# Antibody variants against a YlxR domain-containing protein

The target is a YlxR domain-containing protein from Actinomycetes: MRTCVGCRQCRPAAELVRLVADTGVNPPVVVIDHRKTMSGRGAWLHPDPECLGLAVQRKAFVRAFRIGGLTVDSDLLMREIESVATQRGRHKPATEEQVAEDMSTP

The starting antibody Fv has a heavy chain (HC) and a light chain (LC), each numbered sequentially: VH: QVQLVQSGAEVKKPGSSVKVSCKASGGSFNVNFMSWVRQAPGQGLEYLGWIIPVLGYTKYNEKFKGRVTITADKSTSTAYMELSSLRSEDTAVYYCARLASPYSSDGAFDYWGQGTMVTVSS VL: DVVMTQSPLSLPVTLGQPASISCRSSQSLVYDGGNTDLYWFQQRPGQSPRRLIYKASKRDSGVPDRFSGSGSGTDFTLKISRVEAEDVGVYYCMQFNFFSLTFGQGTKLEIK

A model of the two together, with the target as the first chain:
């Protein structure tokens, strides 16, 4: 279970994406950690424009990562969220679908 | 409670443009989807596009790409839809609506404006 | 893109009898954690549409309990247990996954 930094709901991690600060670029930027393998503090977010909008409005990423000069590129994150949603839309139907959880890695 | 109030009816010539406004009161304008849907006389509902105002991010129905522009003014809590190069088949009632998000909308409400009649005639 | 197909397109019903409206999607509407992006709207004559059902089966506030939604995957149903005169109008199903929004053709419910 993880808390979405947008809507603040506690949900199974499979419903969320992990975001991290990429300090390998200057200035550092918030990115989606698709493989959940990147080091550092993580934040969790529904792959949803509404949740991204809430997080941006509340400056949630600056608070979560505590990295000087951190940038948040909303257009970049929206494109990555769309990519995640498109990939997830290809999974087979079921109430309580388990596919997204099976694709999650610690 | 969210309330959506749209601008008044318009009569337009073919080839011109129309801009319909939708003023929201209540709720969180900046982070909600503001969508536009139209309905030609005697016909079904047809989606045009949406915006999330805090992001300025838009998505359009490809049928209308190049002719529709959706914008938002956060300071007045007002969304706008502009349709250009009007044709007679664009005669319709145009609605704004706040639609539920598939991911975060557990318990969210869907609200519709009263509609704006746009008539395109020579 | 996702196509939504309703049947019947015209539904004359005797007052007090049940009514059932079918909606089929060209793709599964079950995403992420089992959520289903299927909605039902009612449009009474001369009025704006009103949401009745969200997430395939959840009734909106103020919607009478004679309305129910069911189904999953690609096949969905709106039922009215006892049709009342105020139920006359057009009913639309809709899918929305923030990158795609599609309405069904509508089902016109009339009292015969």
């Amino acid at each position: 279970m993880r808390t979405c930094v947008g809507c603040r709901q506690c949900r199974p991690a499979a419903e969320l994406v992990r975001l991290v600060a990429d300090t390998g670029v200057n200035p550092p930027v918030v990115v989606i950690d698709h493989r959940k393998t990147m080091s550092g503090r993580g934040a969790w977010l529904h792959p949803d424009p509404e949740c991204l909008g809430l997080a941006v409005q509340r400056k949630a990423f600056v608070r979560a990562f505590r990295i000087g000069g951190l940038t948040v590129d909303s257009d970049l994150l929206m494109r990555e969220i769309e990519s995640v949603a498109t990939q997830r839309g290809r999974h087979k139907p079921a109430t309580e679908e388990q596919v997204a959880e099976d694709m999650s890695t610690p | 409670q969210v309330q959506l109030v749209q601008s008044g009816a318009e009569v337009k010539k073919p080839g011109s443009s129309v801009k319909v406004s939708c003023k929201a009161s209540g709720g969180s304008f900046n982070v909600n989807f503001m969508s536009w849907v139209r309905q030609a006389p005697g016909q079904g509902l047809e989606y045009l596009g949406w915006i999330i105002p805090v992001l300025g991010y838009t998505k359009y129905n490809e049928k209308f790409k190049g002719r529709v522009t959706i914008t938002a003014d956060k300071s007045t809590s007002t969304a706008y839809m502009e349709l250009s190069s009007l044709r007679s088949e664009d005669t319709a009632v145009y609605y704004c609506a706040r639609l539920a998000s598939p991911y975060s909308s557990d318990g969210a409400f869907d609200y519709w404006g009263q509609g704006t009649m746009v008539t395109v005639s020579s | 893109d996702v196509v939504m197909t309703q049947s019947p397109l015209s539904l004359p019903v005797t007052l007090g009898q049940p009514a059932s409206i079918s909606c089929r999607s060209s793709q599964s509407l079950v995403y992420d954690g089992g959520n289903t992006d299927l909605y039902w709207f009612q449009q009474r004559p001369g009025q704006s549409p009103r949401r009745l059902i969200y997430k395939a089966s959840k009734r909106d506030s103020g919607v009478p309990d004679r309305f129910s939604g069911s189904g999953s995957g690609t096949d969905f149903t709106l039922k009215i247990s006892r049709v009342e005169a105020e139920d006359v109008g057009v009913y639309y199903c809709m899918q929305f996954n923030f990158f795609s929004l599609t309405f069904g053709q509508g089902t016109k419910l009339e009292i015969k």

All structures and binding outcomes here are predictions from modelled complexes, not measurements.

## Round 1: HC N32Y/L55I/S101A and LC D32L

Should we expect these substitutions to boost binding?

No, a decline is predicted, and the start remains the working design. Originally, HC L55 rests against target L52, G53, V56, S74 and M78, HC S101 hydrogen-bonds to target D48, and HC N32 grazes target E50. LC D32 forms a salt bridge with target R88, which leucine cannot do. The variant cannot be placed reliably on the target, so the cause stays unresolved.

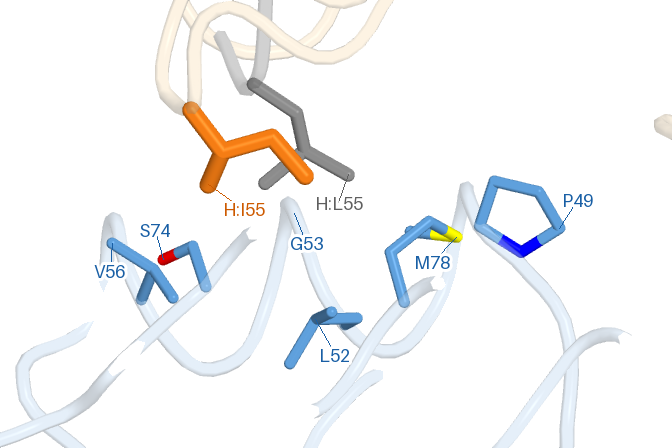
HC L55I, with the old side chain gray, the new one orange, and target L52, G53, V56, S74 and M78 blue. Only one of the repeated predictions is pictured each time, with dashes for its possible hydrogen bonds; a bond that most other predictions lack is treated as absent in the text.

## Round 2: HC V31I/Y103R and LC G33W/G34R

Suppose someone swaps in these residues. Is that an upgrade for binding?

Yes, a large predicted upgrade, and this becomes the working design. HC Y103 lies against target P47 and D48, whereas arginine forms a salt bridge with D48, hydrogen-bonds to H46 and touches C51. HC I31 keeps target L54 and Q57 but leaves G53, LC W33 settles against target E15, and LC R34 finds no lasting partner. As the pose shifts, HC S101 moves its hydrogen bond from target D48 to E50. A positive charge beside these acidic residues plausibly helps, although no substitution is tested alone.

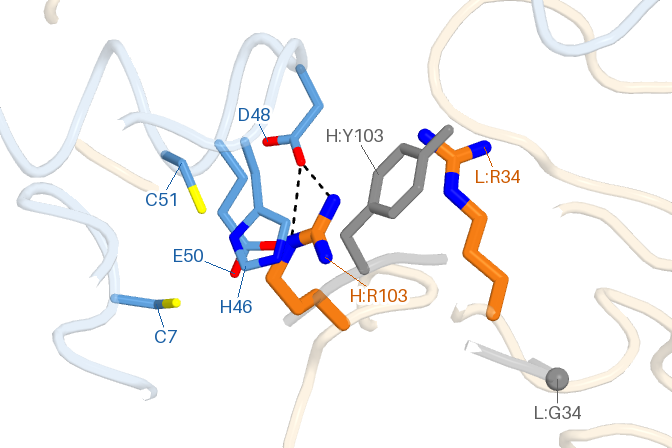
HC Y103R and LC G34R with target H46, D48, E50 and C51, the old binder overlaid on the new pose.

## Round 3: HC F33M/V54H/Y57N

In which direction does this set push binding?

Downward, in the model, so it is dropped. HC M33 keeps phenylalanine's contacts with target P49 and E50, while HC H54 holds target Q57 but loses G53. HC N57 stays on target M78 and trades a hydrogen bond to E82 for one to D75. Nearby, HC L55 slips off target P49 and M78, suggesting a poorer hydrophobic fit.

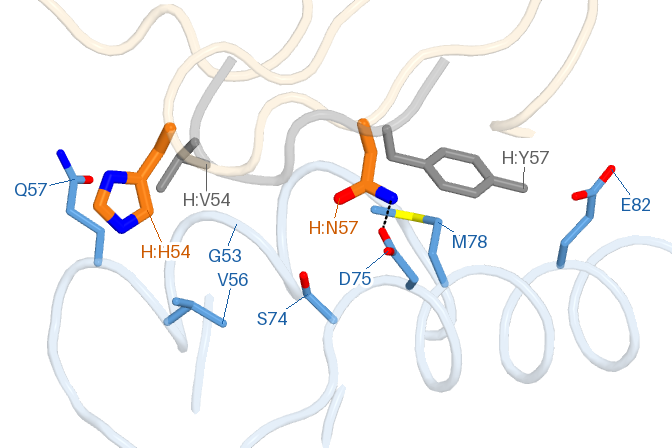
HC Y57N and V54H with target G53, Q57, D75, M78 and E82.

## Round 4: LC W33G

For this variant, what is the direction of any change in binding?

No directional change is predicted, and the working design keeps its tryptophan. Glycine gives up the contact with target E15, while HC L55 picks up target S74. The large ring appears to contribute little.

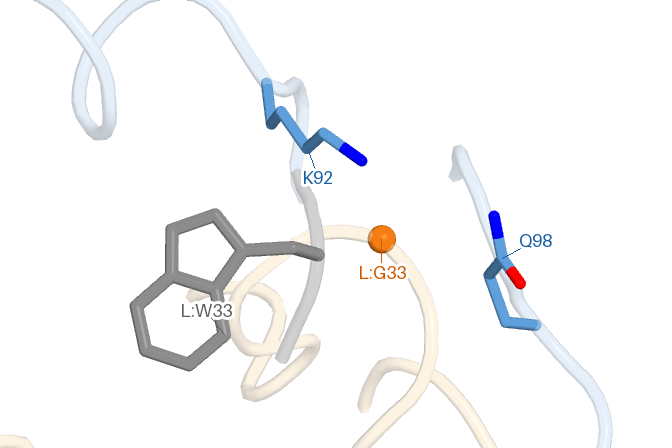
LC W33G with target K92 and Q98, the old binder overlaid on the new pose.

## Round 5: HC I52L

Is this substitution affinity-enhancing, affinity-reducing or affinity-neutral?

It is predicted to be affinity-enhancing, and it is carried forward. Both isomers sit against target P49, but the pose adjusts and HC L55 exchanges target P49 for S74. Leucine branches farther from the backbone than isoleucine, which may let the loop seat more comfortably around the proline.

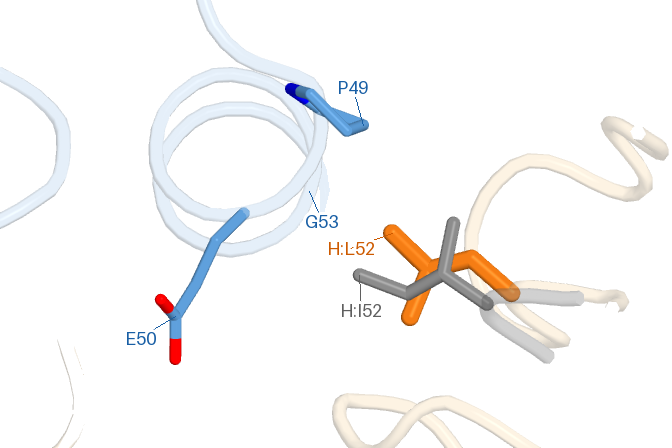
HC I52L with target P49, E50 and G53.

## Round 6: HC V54I/R103Y and LC W33G/R34I

Should we expect this combination to strengthen binding?

No, expect a steep decline; the working design stands. The variant has no dependable pose. Beforehand, HC V54 touches target G53 and Q57, and HC R103 pairs with target D48 while lying along C7, H46 and C51. Losing that charge is a reasonable suspect, since LC W33G alone is neutral in round 4 and LC R34 lacks a stable partner, but its effect is not isolated.

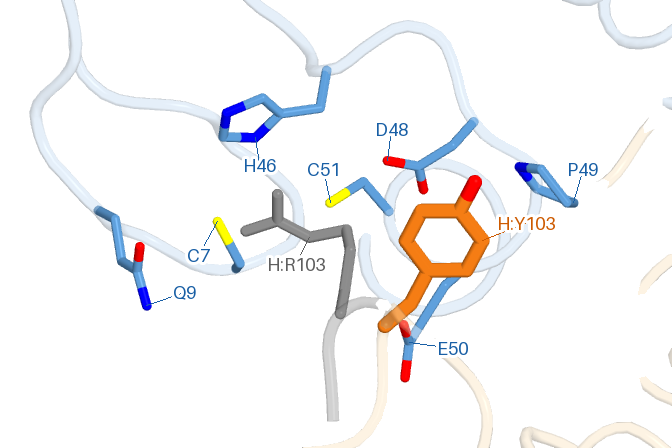
HC R103Y with target C7, H46, D48 and C51, the variant overlaid on the earlier pose.

## Round 7: HC Y57R and LC V30I/F98I

Suppose these substitutions go in. Would binding get an upgrade?

No, the model gives a downgrade, and none is kept. HC R57 retains target M78 and adds a salt bridge with E82. However, LC I98 loses phenylalanine's contact with target E50, and both HC L55 and LC F99 come away from target M78. LC position 30 only skims the target either way. The added charge pair apparently cannot offset the lost packing.

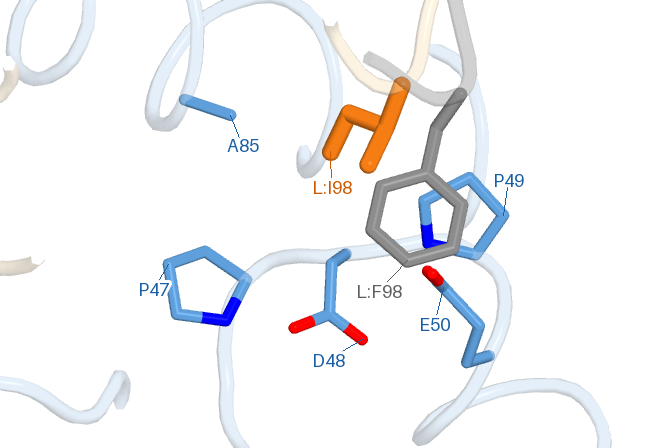
LC F98I with target D48, P49 and E50.

## Round 8: HC I31L and LC W33T/F99H

Which way do these substitutions move binding?

Downward, by prediction, leaving the working design as it is. LC F99 nestles against target P49, M78, E82 and A85, whereas histidine only brushes E82, A85 and T86. LC T33 loses target H46 and scarcely reaches E15, while HC L31 keeps target L54 and Q57. The smaller, more polar ring at LC 99 may suit this largely nonpolar patch poorly.

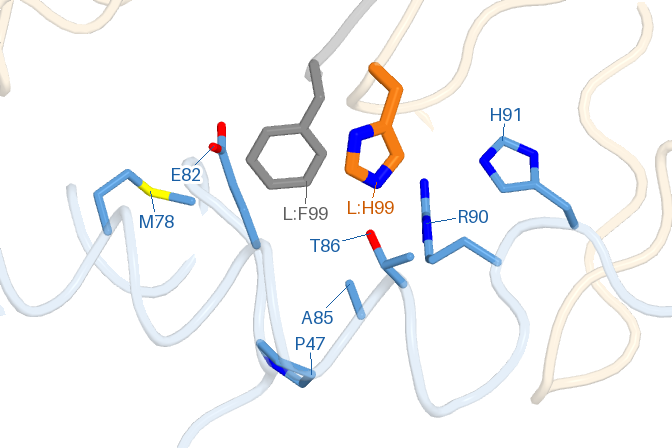
LC F99H with target M78, E82, A85 and T86.

## Round 9: LC D32Y

In what direction, if any, does binding change for this variant?

Computed binding stays about level, so aspartate remains. It grazes target K92, whereas tyrosine leans on target P93. Aromatic rings often pair well with proline, but this contact near the target's tail seems to add little.

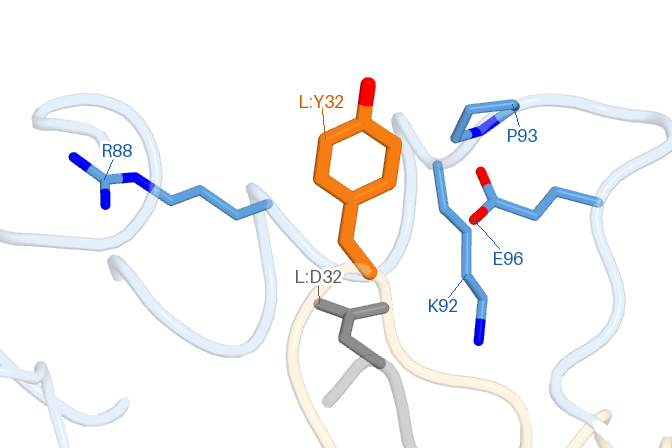
LC D32Y with target R88, K92 and P93.

## Round 10: LC Y31P/D32A/R34K/F99W

How would you categorise this set: affinity-enhancing, affinity-reducing or affinity-neutral?

Affinity-neutral in the model, and it is not adopted. LC P31 and A32 shed faint contacts around target K92, and LC 34 still has no partner. LC W99 keeps target P49, E82 and A85 and exchanges M78 for D48, while LC F98 loses target D48, P49 and E50. The larger ring may be covering for its neighbour.

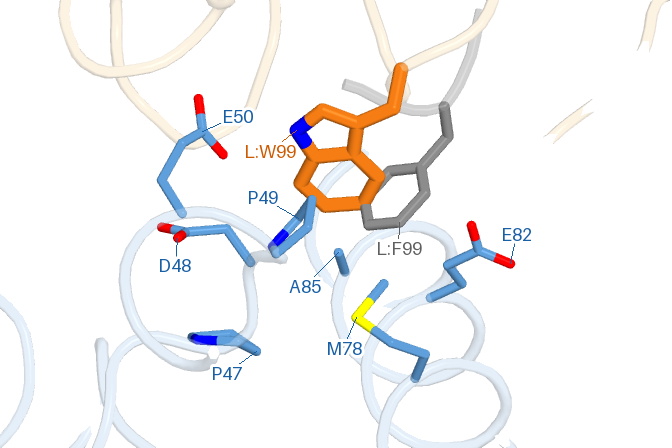
LC F99W with target D48, P49, M78, E82 and A85.

## Round 11: HC K59H and LC R34Y/F99G/S100Y

Is a boost in binding likely from these substitutions?

No, a large decline is predicted, and they are discarded. HC H59 loses lysine's salt bridge with target E82, and LC G99 gives up target P49, M78, E82 and A85. HC F33 and W50 also leave target P49, though HC L55 and Y57 move onto it. LC Y34 gains a hydrogen bond to target D48, while LC 100 stays out of contact. Removing an aromatic ring and a charge pair together probably outweighs these gains.

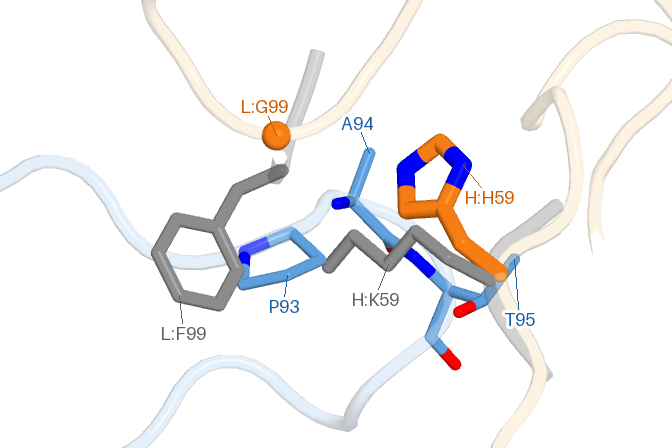
LC F99G and HC K59H with target P93, A94 and T95, the old binder overlaid on the new pose.

## Round 12: HC N30G/F33H/S101G

Suppose the heavy chain takes these substitutions. Is that an upgrade?

No, a predicted downgrade, so the working design is retained. HC F33 covers target P49 and E50, whereas histidine hydrogen-bonds to E50 and leaves the proline. HC G101 loses serine's hydrogen bond to target E50, and HC G30 loses a glancing contact with target Q57. Reduced packing and more flexible, glycine-containing loops could both contribute.

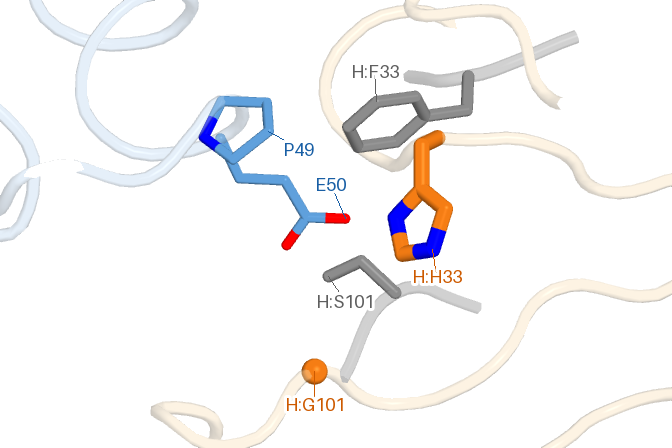
HC F33H and S101G with target P49 and E50.

## Round 13: HC V54Q/S101H and LC Y31I/F98R

In which direction does this combination push binding?

Sharply downward in the prediction, and it is set aside. LC R98 forms a salt bridge with target D48 but abandons P49 and E50, and HC H101 loses the hydrogen bond to target E50. HC Q54 keeps target G53 and Q57, and LC 31 remains marginal. Target D48 already pairs with HC R103, so another arginine may offer too little to repay those losses.

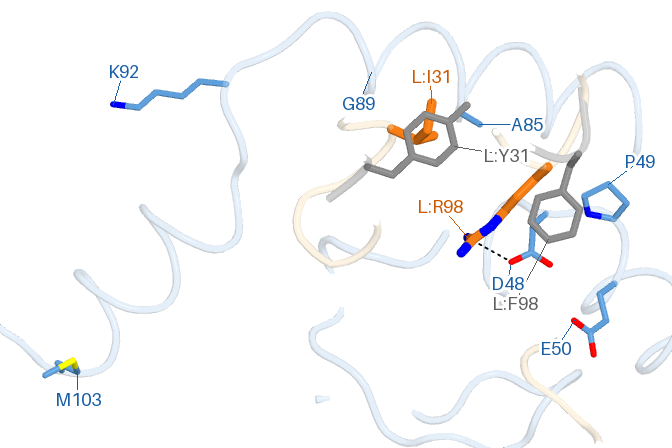
LC F98R and Y31I with target D48, P49, E50, G89 and K92.

## Round 14: LC V30K/D32S/T102S

For this variant, does binding improve, deteriorate or hold steady?

It is expected to hold steady, and the working design stays. LC K30 loses a faint contact with target K92, LC S32 settles against that lysine, and LC 102 remains off the interface. HC R103 also gains contact with target E50. The substituted positions seem peripheral.

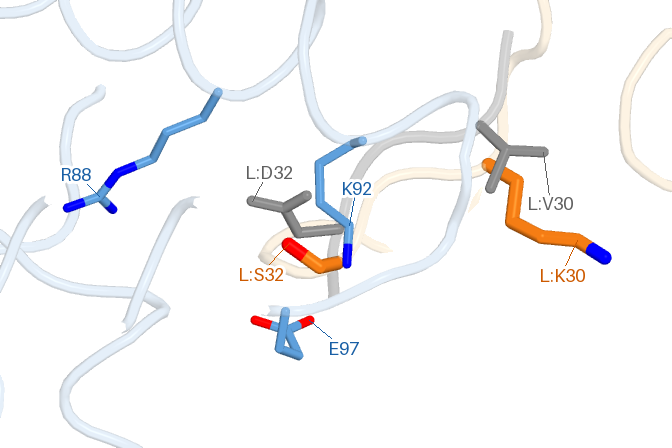
LC D32S and V30K with target R88, K92 and E97.

## Round 15: HC Y57F and LC W33T/N97Y

Do these substitutions enhance affinity, reduce it or leave it alone?

They are predicted to be affinity-neutral and are not carried forward. HC F57 rests on target M78 as tyrosine does, suggesting the hydroxyl is dispensable. LC T33 exchanges target E15 and H46 for a hydrogen bond to R11. LC Y97 newly reaches target R90 and hydrogen-bonds to the backbone of A85, while HC L55 loses target S74. Gains and losses may simply cancel.

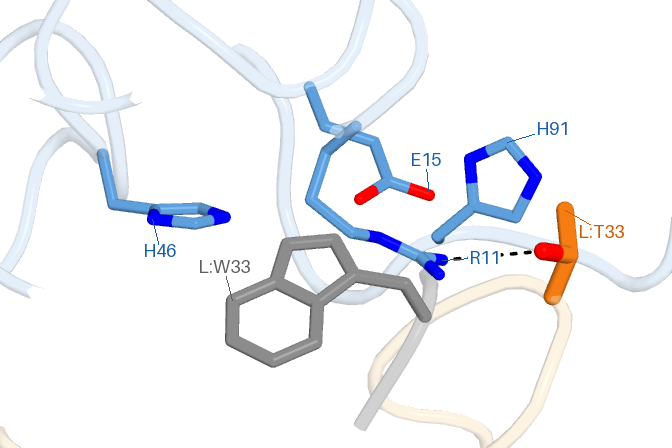
LC W33T with target R11, E15 and H46.

## Round 16: LC W33G/D37T/F96W

Should we expect this set to boost binding?

Yes, a boost is predicted, and this becomes the working design. LC G33 loses target E15 and H46, and LC 37 and 96 have no lasting target contact before or after. In the shifted pose, LC R34 forms a salt bridge with target E15, although acidic LC D32 also approaches it. HC R103 loses target C51, and LC F99 loses target M78. These contacts do not clearly explain the gain; an indirect effect on loop shape is possible.

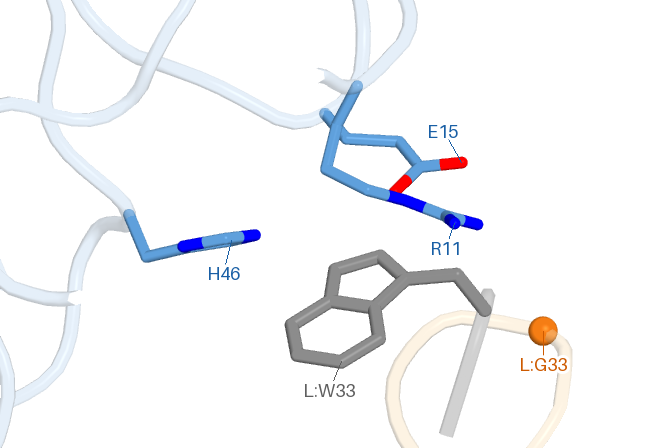
LC W33G with target R11, E15 and H46.

## Round 17: HC L52R/K59V/S101D and LC D32G

Suppose someone introduces these residues. Would that upgrade binding?

No, the model gives a severe downgrade, and they are rejected. With no trustworthy pose, only the earlier contacts offer clues. HC R52 puts a charge where leucine meets target P49, HC V59 cannot form the salt bridge with target E82, and HC D101 could repel target E50. Any relief from removing the charge of LC D32 near target E15 is apparently insufficient.

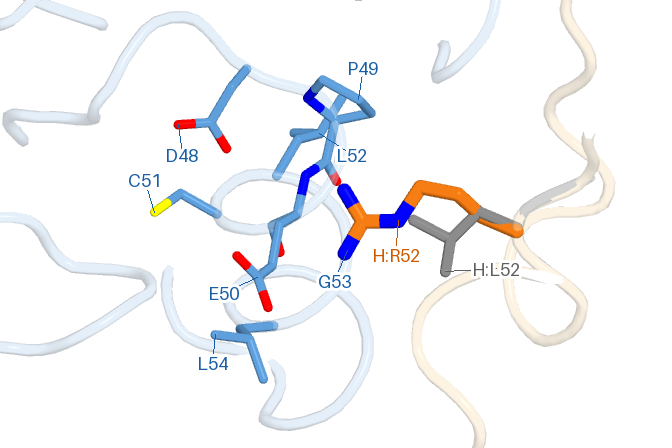
HC L52R with target D48, P49, E50 and G53, the variant overlaid on the earlier pose.

## Round 18: HC L52Y

Which way does this substitution push binding?

Downward, as computed, so leucine stays. Tyrosine keeps target P49, adds E50 and G53, and hydrogen-bonds to the E50 backbone, while LC D32 moves away from target E15. These seemingly favourable changes do not explain the decline. With leucine ahead of both isoleucine and tyrosine, precise shape may matter more here than extra contact.

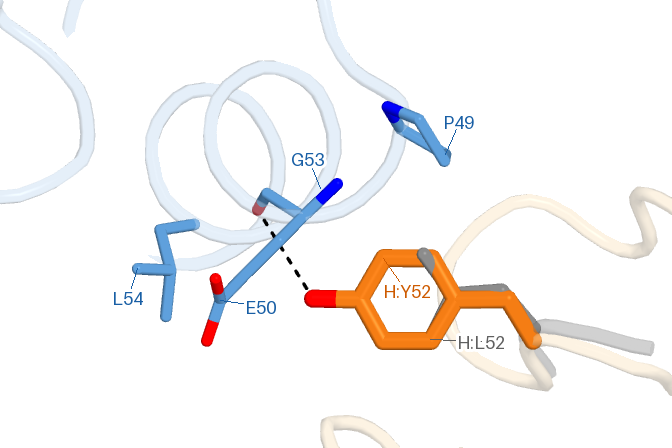
HC L52Y with target P49, E50, G53 and L54.

## HC V31I/I52L/Y103R and LC G34R/D37T/F96W together

The best design comes from round 16 and is predicted to bind far better than the start. It combines rounds 2, 5 and 16, with LC 33 back at glycine, and its interface is modelled with confidence.

Its sequence is: VH: QVQLVQSGAEVKKPGSSVKVSCKASGGSFNINFMSWVRQAPGQGLEYLGWILPVLGYTKYNEKFKGRVTITADKSTSTAYMELSSLRSEDTAVYYCARLASPRSSDGAFDYWGQGTMVTVSS VL: DVVMTQSPLSLPVTLGQPASISCRSSQSLVYDGRNTTLYWFQQRPGQSPRRLIYKASKRDSGVPDRFSGSGSGTDFTLKISRVEAEDVGVYYCMQWNFFSLTFGQGTKLEIK

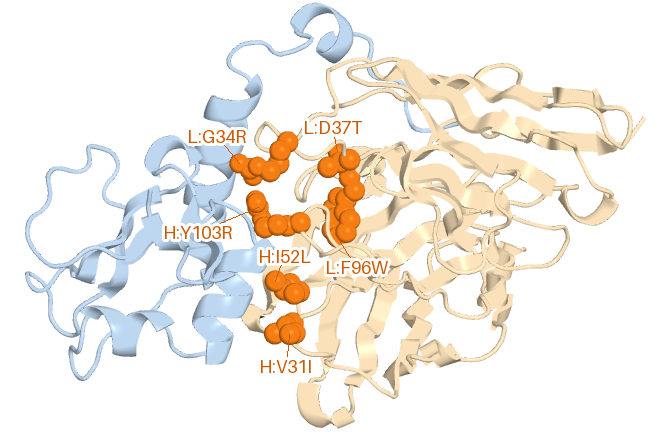
The final complex, with the target pale blue, the binder pale orange and side chains that differ from the start as orange spheres.

## What this target wants from a binder

The predictions favour nonpolar side chains around target P49, supplied by HC F33, W50 and L52 and LC F98 and F99. Leucine at HC 52 has the cleanest support, because it is tested alone. Along the target helices, HC I31, V54 and L55 provide aliphatic packing, and an aromatic ring at HC 57 covers target M78.

They also favour complementary partners for the target's acidic residues: arginine at HC 103 for D48, a small hydrogen-bond donor at HC 101 for E50, and lysine at HC 59 for E82. LC R34 pairs with target E15, though its own contribution is uncertain. These preferences are inferred from grouped substitutions.

LC 30 to 33 appear tolerant, and LC 99 can take tryptophan in at least one combination. The models argue against shrinking the rings at LC 98 and 99, making the residues around target P49 more polar, removing the partners of target D48, E50 and E82, or accepting a new salt bridge at the cost of central packing.